A patch of greasy side chains on β-strands, with charged groups close by, poses a mixed chemical problem. A binder has to cover the nonpolar surface without crowding it, and any polar group it takes away from water needs a new partner. Here the patch belongs to a bacterial BsuBI/PstI restriction endonuclease domain-containing protein, and the binder is a nanobody. Every structure and every judgment about binding below comes from computation, with nothing measured.

Target sequence: MPDIVIYDSYKEWLFLIEVVTSHGPVSPKRVIELEDFTKECKAGKVYVTAFPDKTEFKKHVADIAWETEVWIAENPDHMIHFNGDRFIGPRN

Starting nanobody: QVQLVESGGGLVQVGGSLRLSCVVSGSFTSIPLIGWYRQAPGKRREMVADINIFDKENYAGSVKGRFTISRDNAKKTSYLQMNNVKPEDTGVYYCRLFLFDAYWGQGTQVTVSS

Residues are numbered sequentially along each chain, with no antibody numbering scheme. In the starting model, the nanobody's CDR1 loop runs alongside target residues I4 to Y7, CDR2 reaches the surface around A50 and A73, and CDR3 meets both nonpolar and charged side chains. Each round changes the baseline, the best design so far, and is compared with it.

## Round 1: positions 96 and 98

What does R96Q/F98L do in CDR3?

Prediction: The nanobody is predicted to bind far more weakly, so the baseline stands. Its R96 forms a salt bridge with target D77, and its F98 lies against target W71 and P76. Glutamine removes the positive charge, while leucine offers less surface than the ring. The variant cannot be placed reliably on the target, and this round alone cannot say which change is responsible.

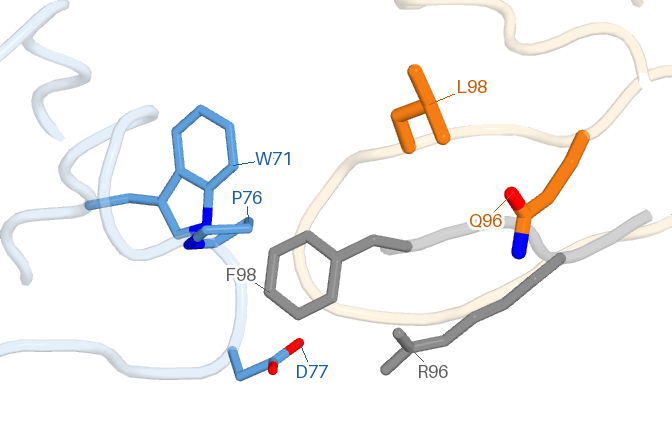
R96Q/F98L beside target W71, P76 and D77, with old side chains in gray, new ones in orange and target residues in blue. Only one of the repeated predictions is pictured each time, with dashes for its possible hydrogen bonds; the text follows the consensus of the predictions, so the two can differ.

## Round 2: position 27

How does the nanobody fare with S27G in CDR1?

Prediction: The change is expected to hurt and is not kept. Binder S27 makes a backbone-to-backbone hydrogen bond with target Y7 and also rests against that residue. Glycine keeps the hydrogen bond but loses the packing. Even a small side chain seems useful here, and glycine's flexibility may also make the loop harder to hold in place.

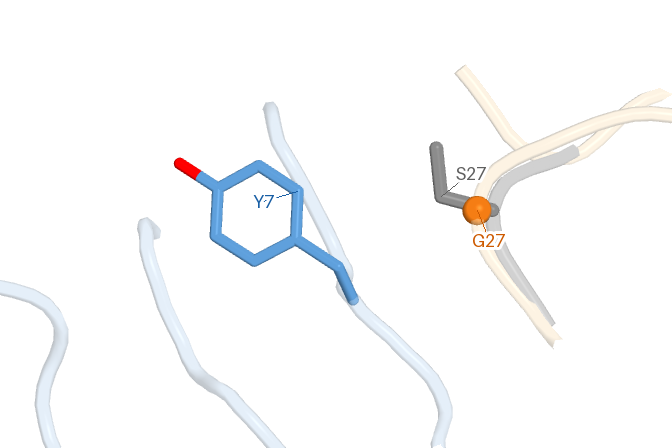
S27G next to target Y7.

## Round 3: position 29

What follows from T29A, further along CDR1?

Prediction: The variant is inferior by the score, and threonine stays. Binder T29 holds the backbone of target V5 through both its own backbone and its side-chain hydroxyl. Alanine has no hydroxyl and favors an extended strand less than threonine does. Either difference could loosen the pairing, though the variant's position on the target is too uncertain to tell.

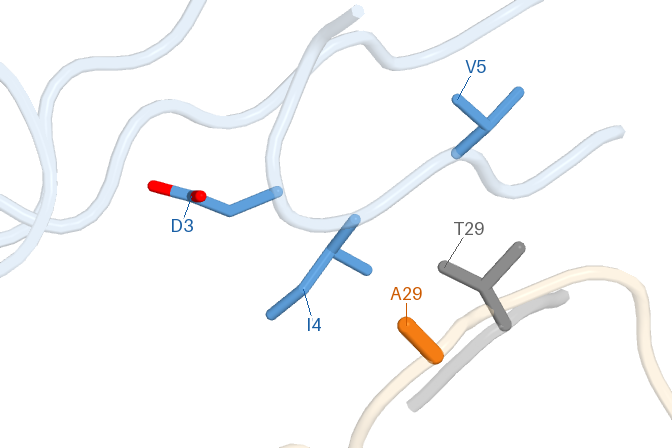
T29A alongside target D3, I4 and V5.

## Round 4: position 53

What is the effect of I53W in CDR2?

Prediction: This change is predicted to be severely damaging and is discarded. Binder I53 touches target I4, a compact meeting of branched hydrocarbon side chains. Tryptophan is also hydrophobic, but its indole is much larger and rigid. No dependable arrangement of the complex emerges, which suggests that the ring does not fit the available space.

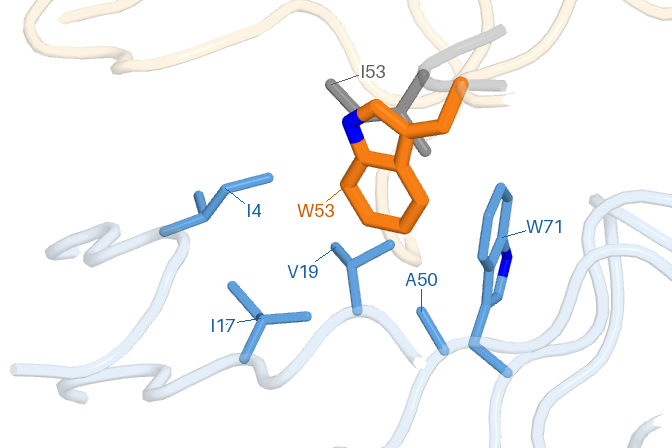
I53W among target I4, I17, V19, A50 and W71.

## Round 5: positions 29 and 96

What happens with T29R/R96N, spanning CDR1 and CDR3?

Prediction: Much weaker binding is expected, leaving the baseline as it is. Arginine replaces the threonine whose hydroxyl bonds to the backbone of target V5, and asparagine replaces the arginine that pairs with target D77. The variant has no trustworthy bound structure. Both positions figure in earlier setbacks, and either change could contribute to this one.

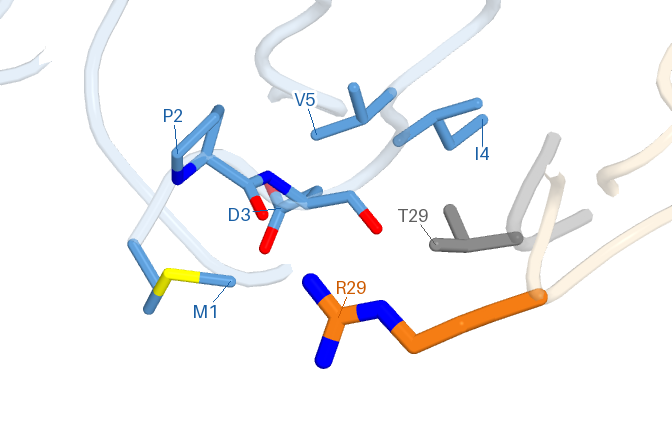
T29R near target M1, P2, D3, I4 and V5, with the variant laid onto the earlier design's pose.

## Round 6: positions 52 and 54

How does CDR2 respond to N52H/F54L?

Prediction: The pair is far inferior by the score and is dropped. Binder N52 touches target A73, while F54 nestles among target V19, T21, A50, F51, P52 and A73. Leucine may fill that broad hollow poorly, and histidine may crowd its edge. Both explanations remain guesses, since the changes come together and the model cannot settle how the variant sits.

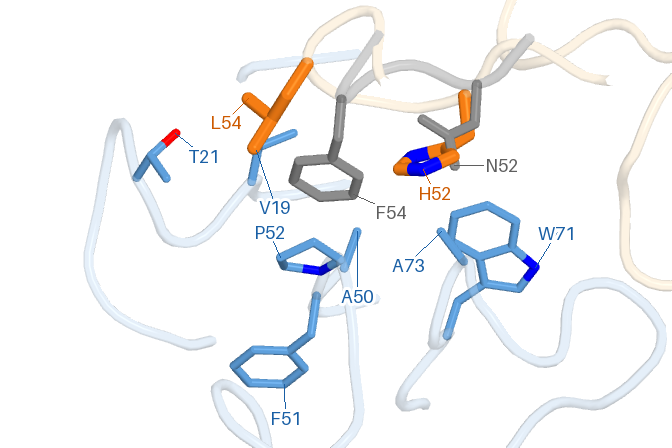
N52H/F54L with target V19, T21, A50, F51, P52, W71 and A73.

## Round 7: position 30

Does S30A in CDR1 make a difference?

Prediction: The variant is predicted to bind more tightly and becomes the baseline. Binder residue 30 packs against target I4 both before and after, so a new partner does not explain the gain. The likely reason is chemical: isoleucine offers a serine hydroxyl nothing to bond with, whereas alanine presents a similarly small but nonpolar surface.

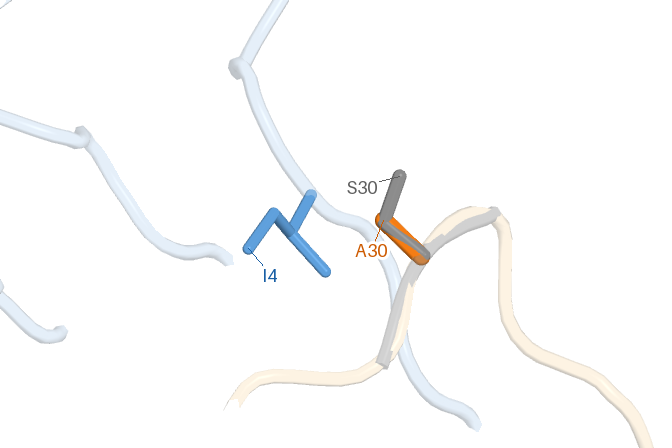
S30A beside target I4.

## Round 8: positions 32 and 99

What comes of P32G/L99W, in CDR1 and CDR3?

Prediction: These changes are expected to hurt badly, and neither is retained. Binder P32 covers target I6 and W71, and L99 also leans on I6. Glycine takes away side-chain surface and backbone rigidity, while tryptophan adds considerable bulk nearby. The complex is no longer modelled with confidence, so a gap, a clash or both could be at work.

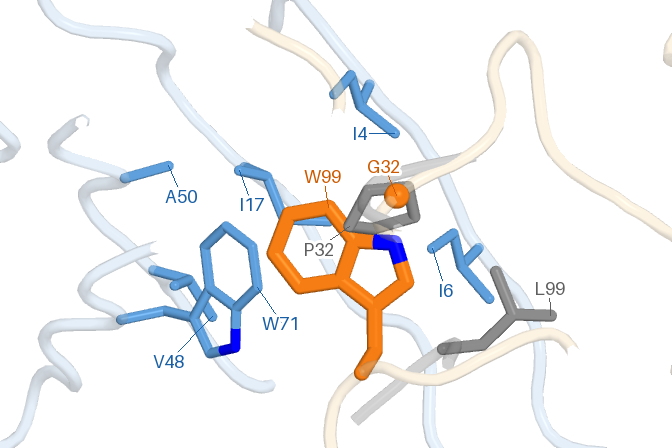
P32G/L99W near target I4, I6, I17, V48, A50 and W71.

## Round 9: positions 27 and 96

Where does S27R/R96T leave the design?

Prediction: It is predicted to bind much more weakly, and the baseline is unchanged. A long, charged side chain replaces the serine against target Y7, and threonine cannot reproduce the salt bridge to target D77. The binding geometry becomes uncertain. Every replacement of binder R96 so far accompanies a large loss, which points to the salt bridge, although a second change is present each time.

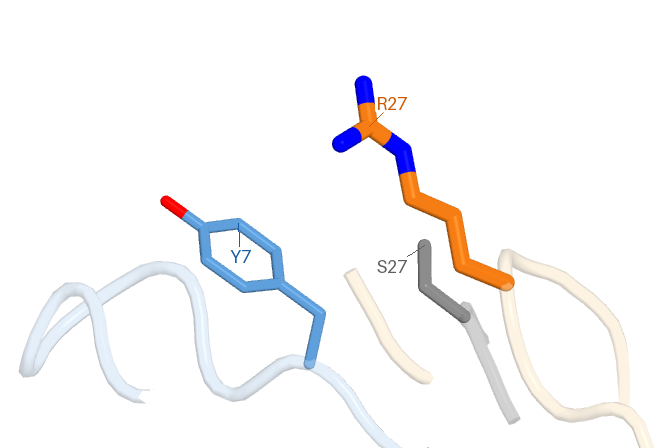
S27R next to target Y7.

## Round 10: position 33

What does L33G do in CDR1?

Prediction: It is predicted to be damaging, so leucine remains. Binder L33 packs against target W71 and P76, whereas glycine makes no lasting contact. The surroundings shift too: binder P32 leaves W71, F100 leaves target I17, and L99 trades target I6 for I17 and W71. Binder Q1 picks up a hydrogen bond to target S9, but this apparently cannot compensate. A side chain at 33 seems to help organize the nearby packing.

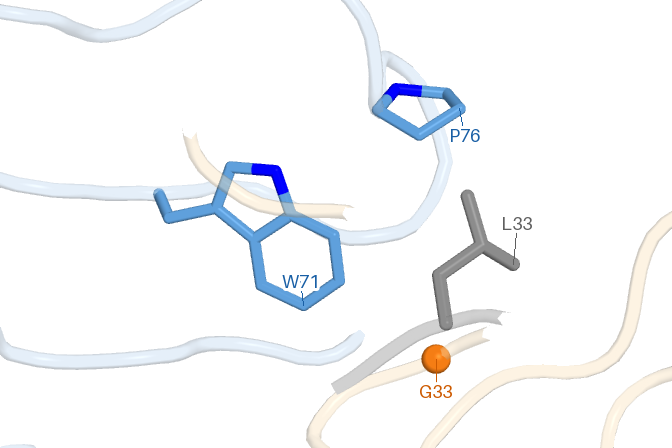
L33G beside target W71 and P76.

## Round 11: positions 32 and 98

How does P32I/F98L compare with the baseline?

Prediction: The pair is predicted to be tolerated, with essentially no difference, and is not carried forward. Binder I32 keeps proline's contacts with target I6 and W71, while L98 keeps target P76 but loses W71. Binder L33 also loses W71, N52 loses target A73, and D101 comes near the like charge of target D8. Gains and losses may be cancelling. Since F98L can be accommodated here, R96Q becomes the likelier cause of the loss in round 1.

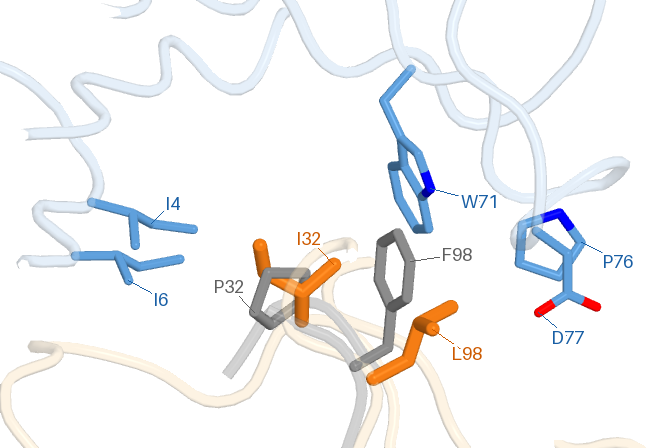
P32I/F98L with target I4, I6, W71, P76 and D77.

## Round 12: positions 30 and 98

What is the result of A30I/F98Y?

Prediction: Binding is expected to be far weaker, and both changes are set aside. Isoleucine adds branched bulk where binder A30 meets target I4. Tyrosine adds a hydroxyl to the ring that rests on target W71 and P76. Crowding at the first site or a poorly placed polar group at the second is plausible, but there is no reliable model of the complex to distinguish them.

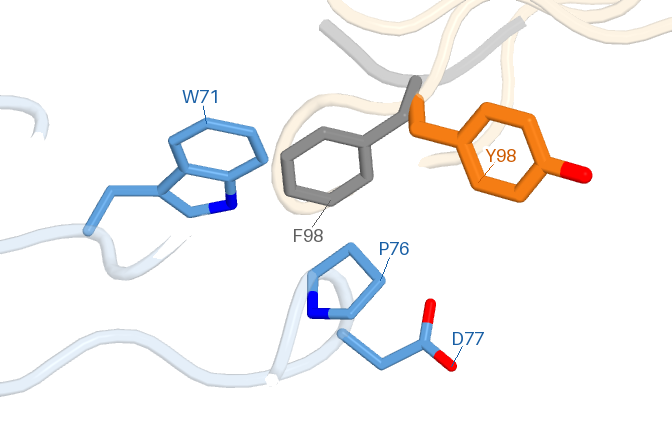
F98Y near target W71, P76 and D77.

## Round 13: positions 31 and 32

What about the adjacent CDR1 changes I31M/P32L?

Prediction: The variant is superior by the score and takes over as the baseline. Binder residue 31 has no consistent target contact as either isoleucine or methionine. L32 keeps target I6 and W71, and binder I53 now reaches W71 as well. Against this, binder L33 loses W71, Y103 loses its hydrogen bond to target D8, and D101 approaches that same negative charge. Leucine may fill the space better than proline, but methionine could also help by reshaping the loop.

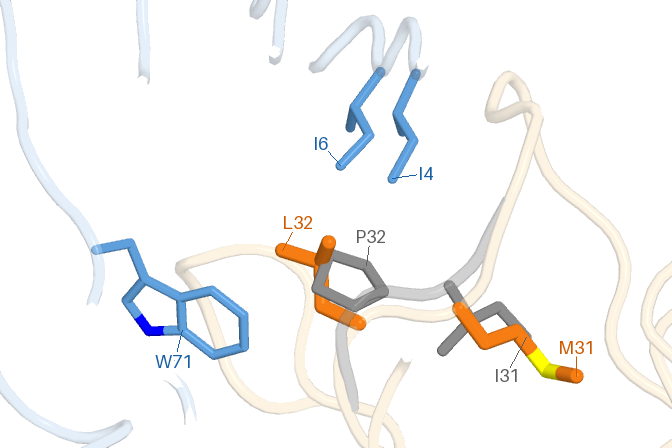
I31M/P32L near target I4, I6 and W71.

## Round 14: positions 28 and 99

How does F28Y/L99M play out across CDR1 and CDR3?

Prediction: The combination is expected to hurt and goes no further. Both binder positions still touch target I6, so the changes look mild locally. However, binder S27 loses its backbone hydrogen bond to target Y7, and T29 loses its hydrogen bonds to target V5. The loss of strand pairing probably explains the decline. Y28 lies between those binder residues and is a natural suspect, though M99 cannot be excluded.

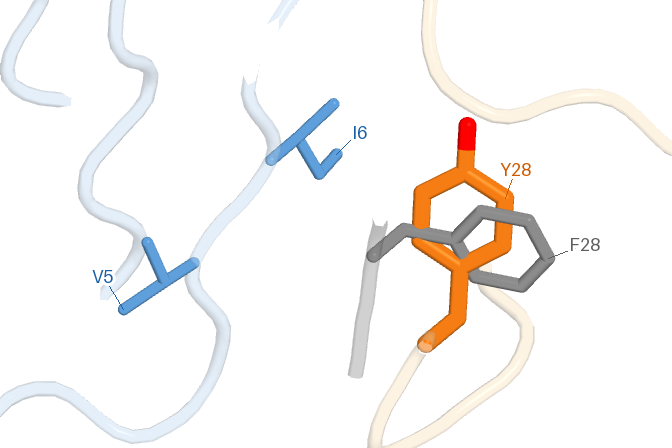
F28Y beside target V5 and I6.

## Round 15: positions 33 and 98

What does L33V/F98L bring?

Prediction: This pair is predicted to be advantageous and forms the new baseline. Before the change, binder L33 touches target P76, and F98 touches both W71 and P76. Afterwards, V33 takes W71 and L98 takes P76. The smaller side chains may share this surface more comfortably while staying nonpolar. F98L also appears in a large loss and a neutral result, so its value may depend on its companions, and neither change earns the credit alone.

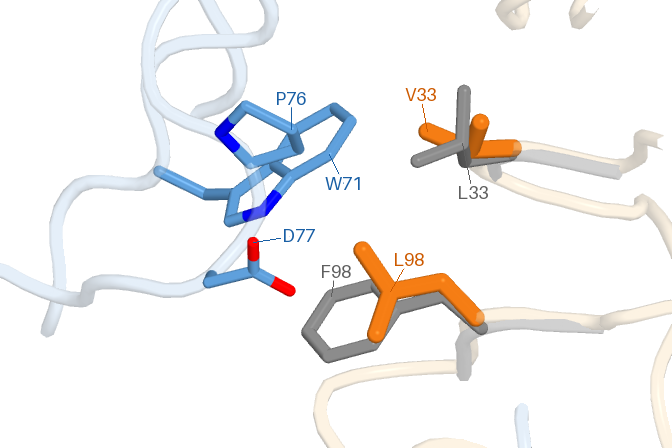
L33V/F98L with target W71, P76 and D77.

## Round 16: positions 53 and 100

What happens under I53Y/F100M, in CDR2 and CDR3?

Prediction: The nanobody is predicted to bind more weakly, so the baseline holds. Binder Y53 keeps target I4 but exchanges W71 for V19. M100 retains target F15 and M79 while giving up phenylalanine's contacts with I17, V48 and W71. Binder V33 gains target P76, but L32 loses I6 and F54 loses A50. Thinner packing around W71 is a plausible cause, and both changes contribute to that thinning.

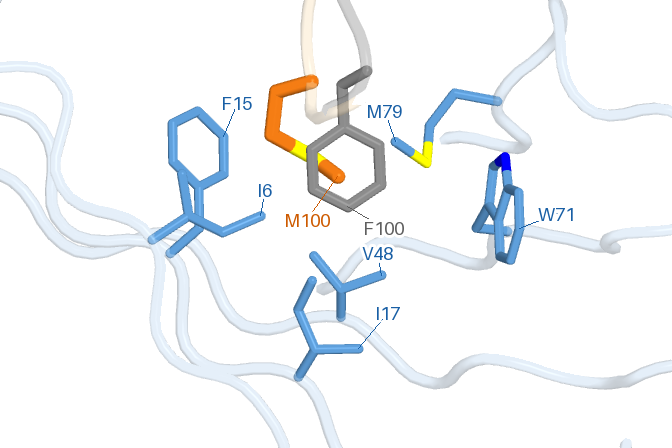
F100M among target I6, F15, I17, V48, W71 and M79.

## What the predictions favor

The best design overall comes from round 15 and carries S30A/I31M/P32L/L33V/F98L. It is far superior to the starting nanobody by the score, and its interface is modelled with confidence.

Final nanobody: QVQLVESGGGLVQVGGSLRLSCVVSGSFTAMLVIGWYRQAPGKRREMVADINIFDKENYAGSVKGRFTISRDNAKKTSYLQMNNVKPEDTGVYYCRLLLFDAYWGQGTQVTVSS

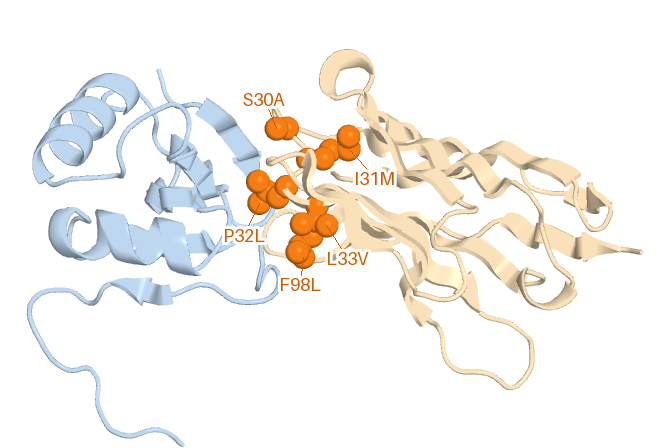
The whole final complex, with the target in pale blue, the binder in pale orange and side chains that differ from the start as orange spheres.

The predictions favor a CDR1 that pairs with the target's backbone at V5 and Y7. Serine at binder position 27 and threonine at 29 support that pairing, with phenylalanine between them against target I6. At 30, a small nonpolar alanine suits target I4.

Around target I6, W71 and P76, the favored side chains are medium-sized and aliphatic: binder L32, V33, I53, L98 and L99. The broadest contacts come from binder F54, among target V19, T21, A50, F51, P52 and A73, and from F100, against target F15, I17, V48, W71 and M79. Both rings appear worth keeping, though each is replaced only in combination. The same caution applies to binder R96, whose positive charge matches target D77. Binder D101 pairs with target K11 throughout the retained designs, but it is never varied.

The predictions argue against glycine at the contact positions of CDR1, large aromatic rings at 53, loss of the charge at 96, and changes that pull the paired backbones apart. They favor nonpolar side chains sized to their space, with the backbone hydrogen bonds and salt bridges left intact.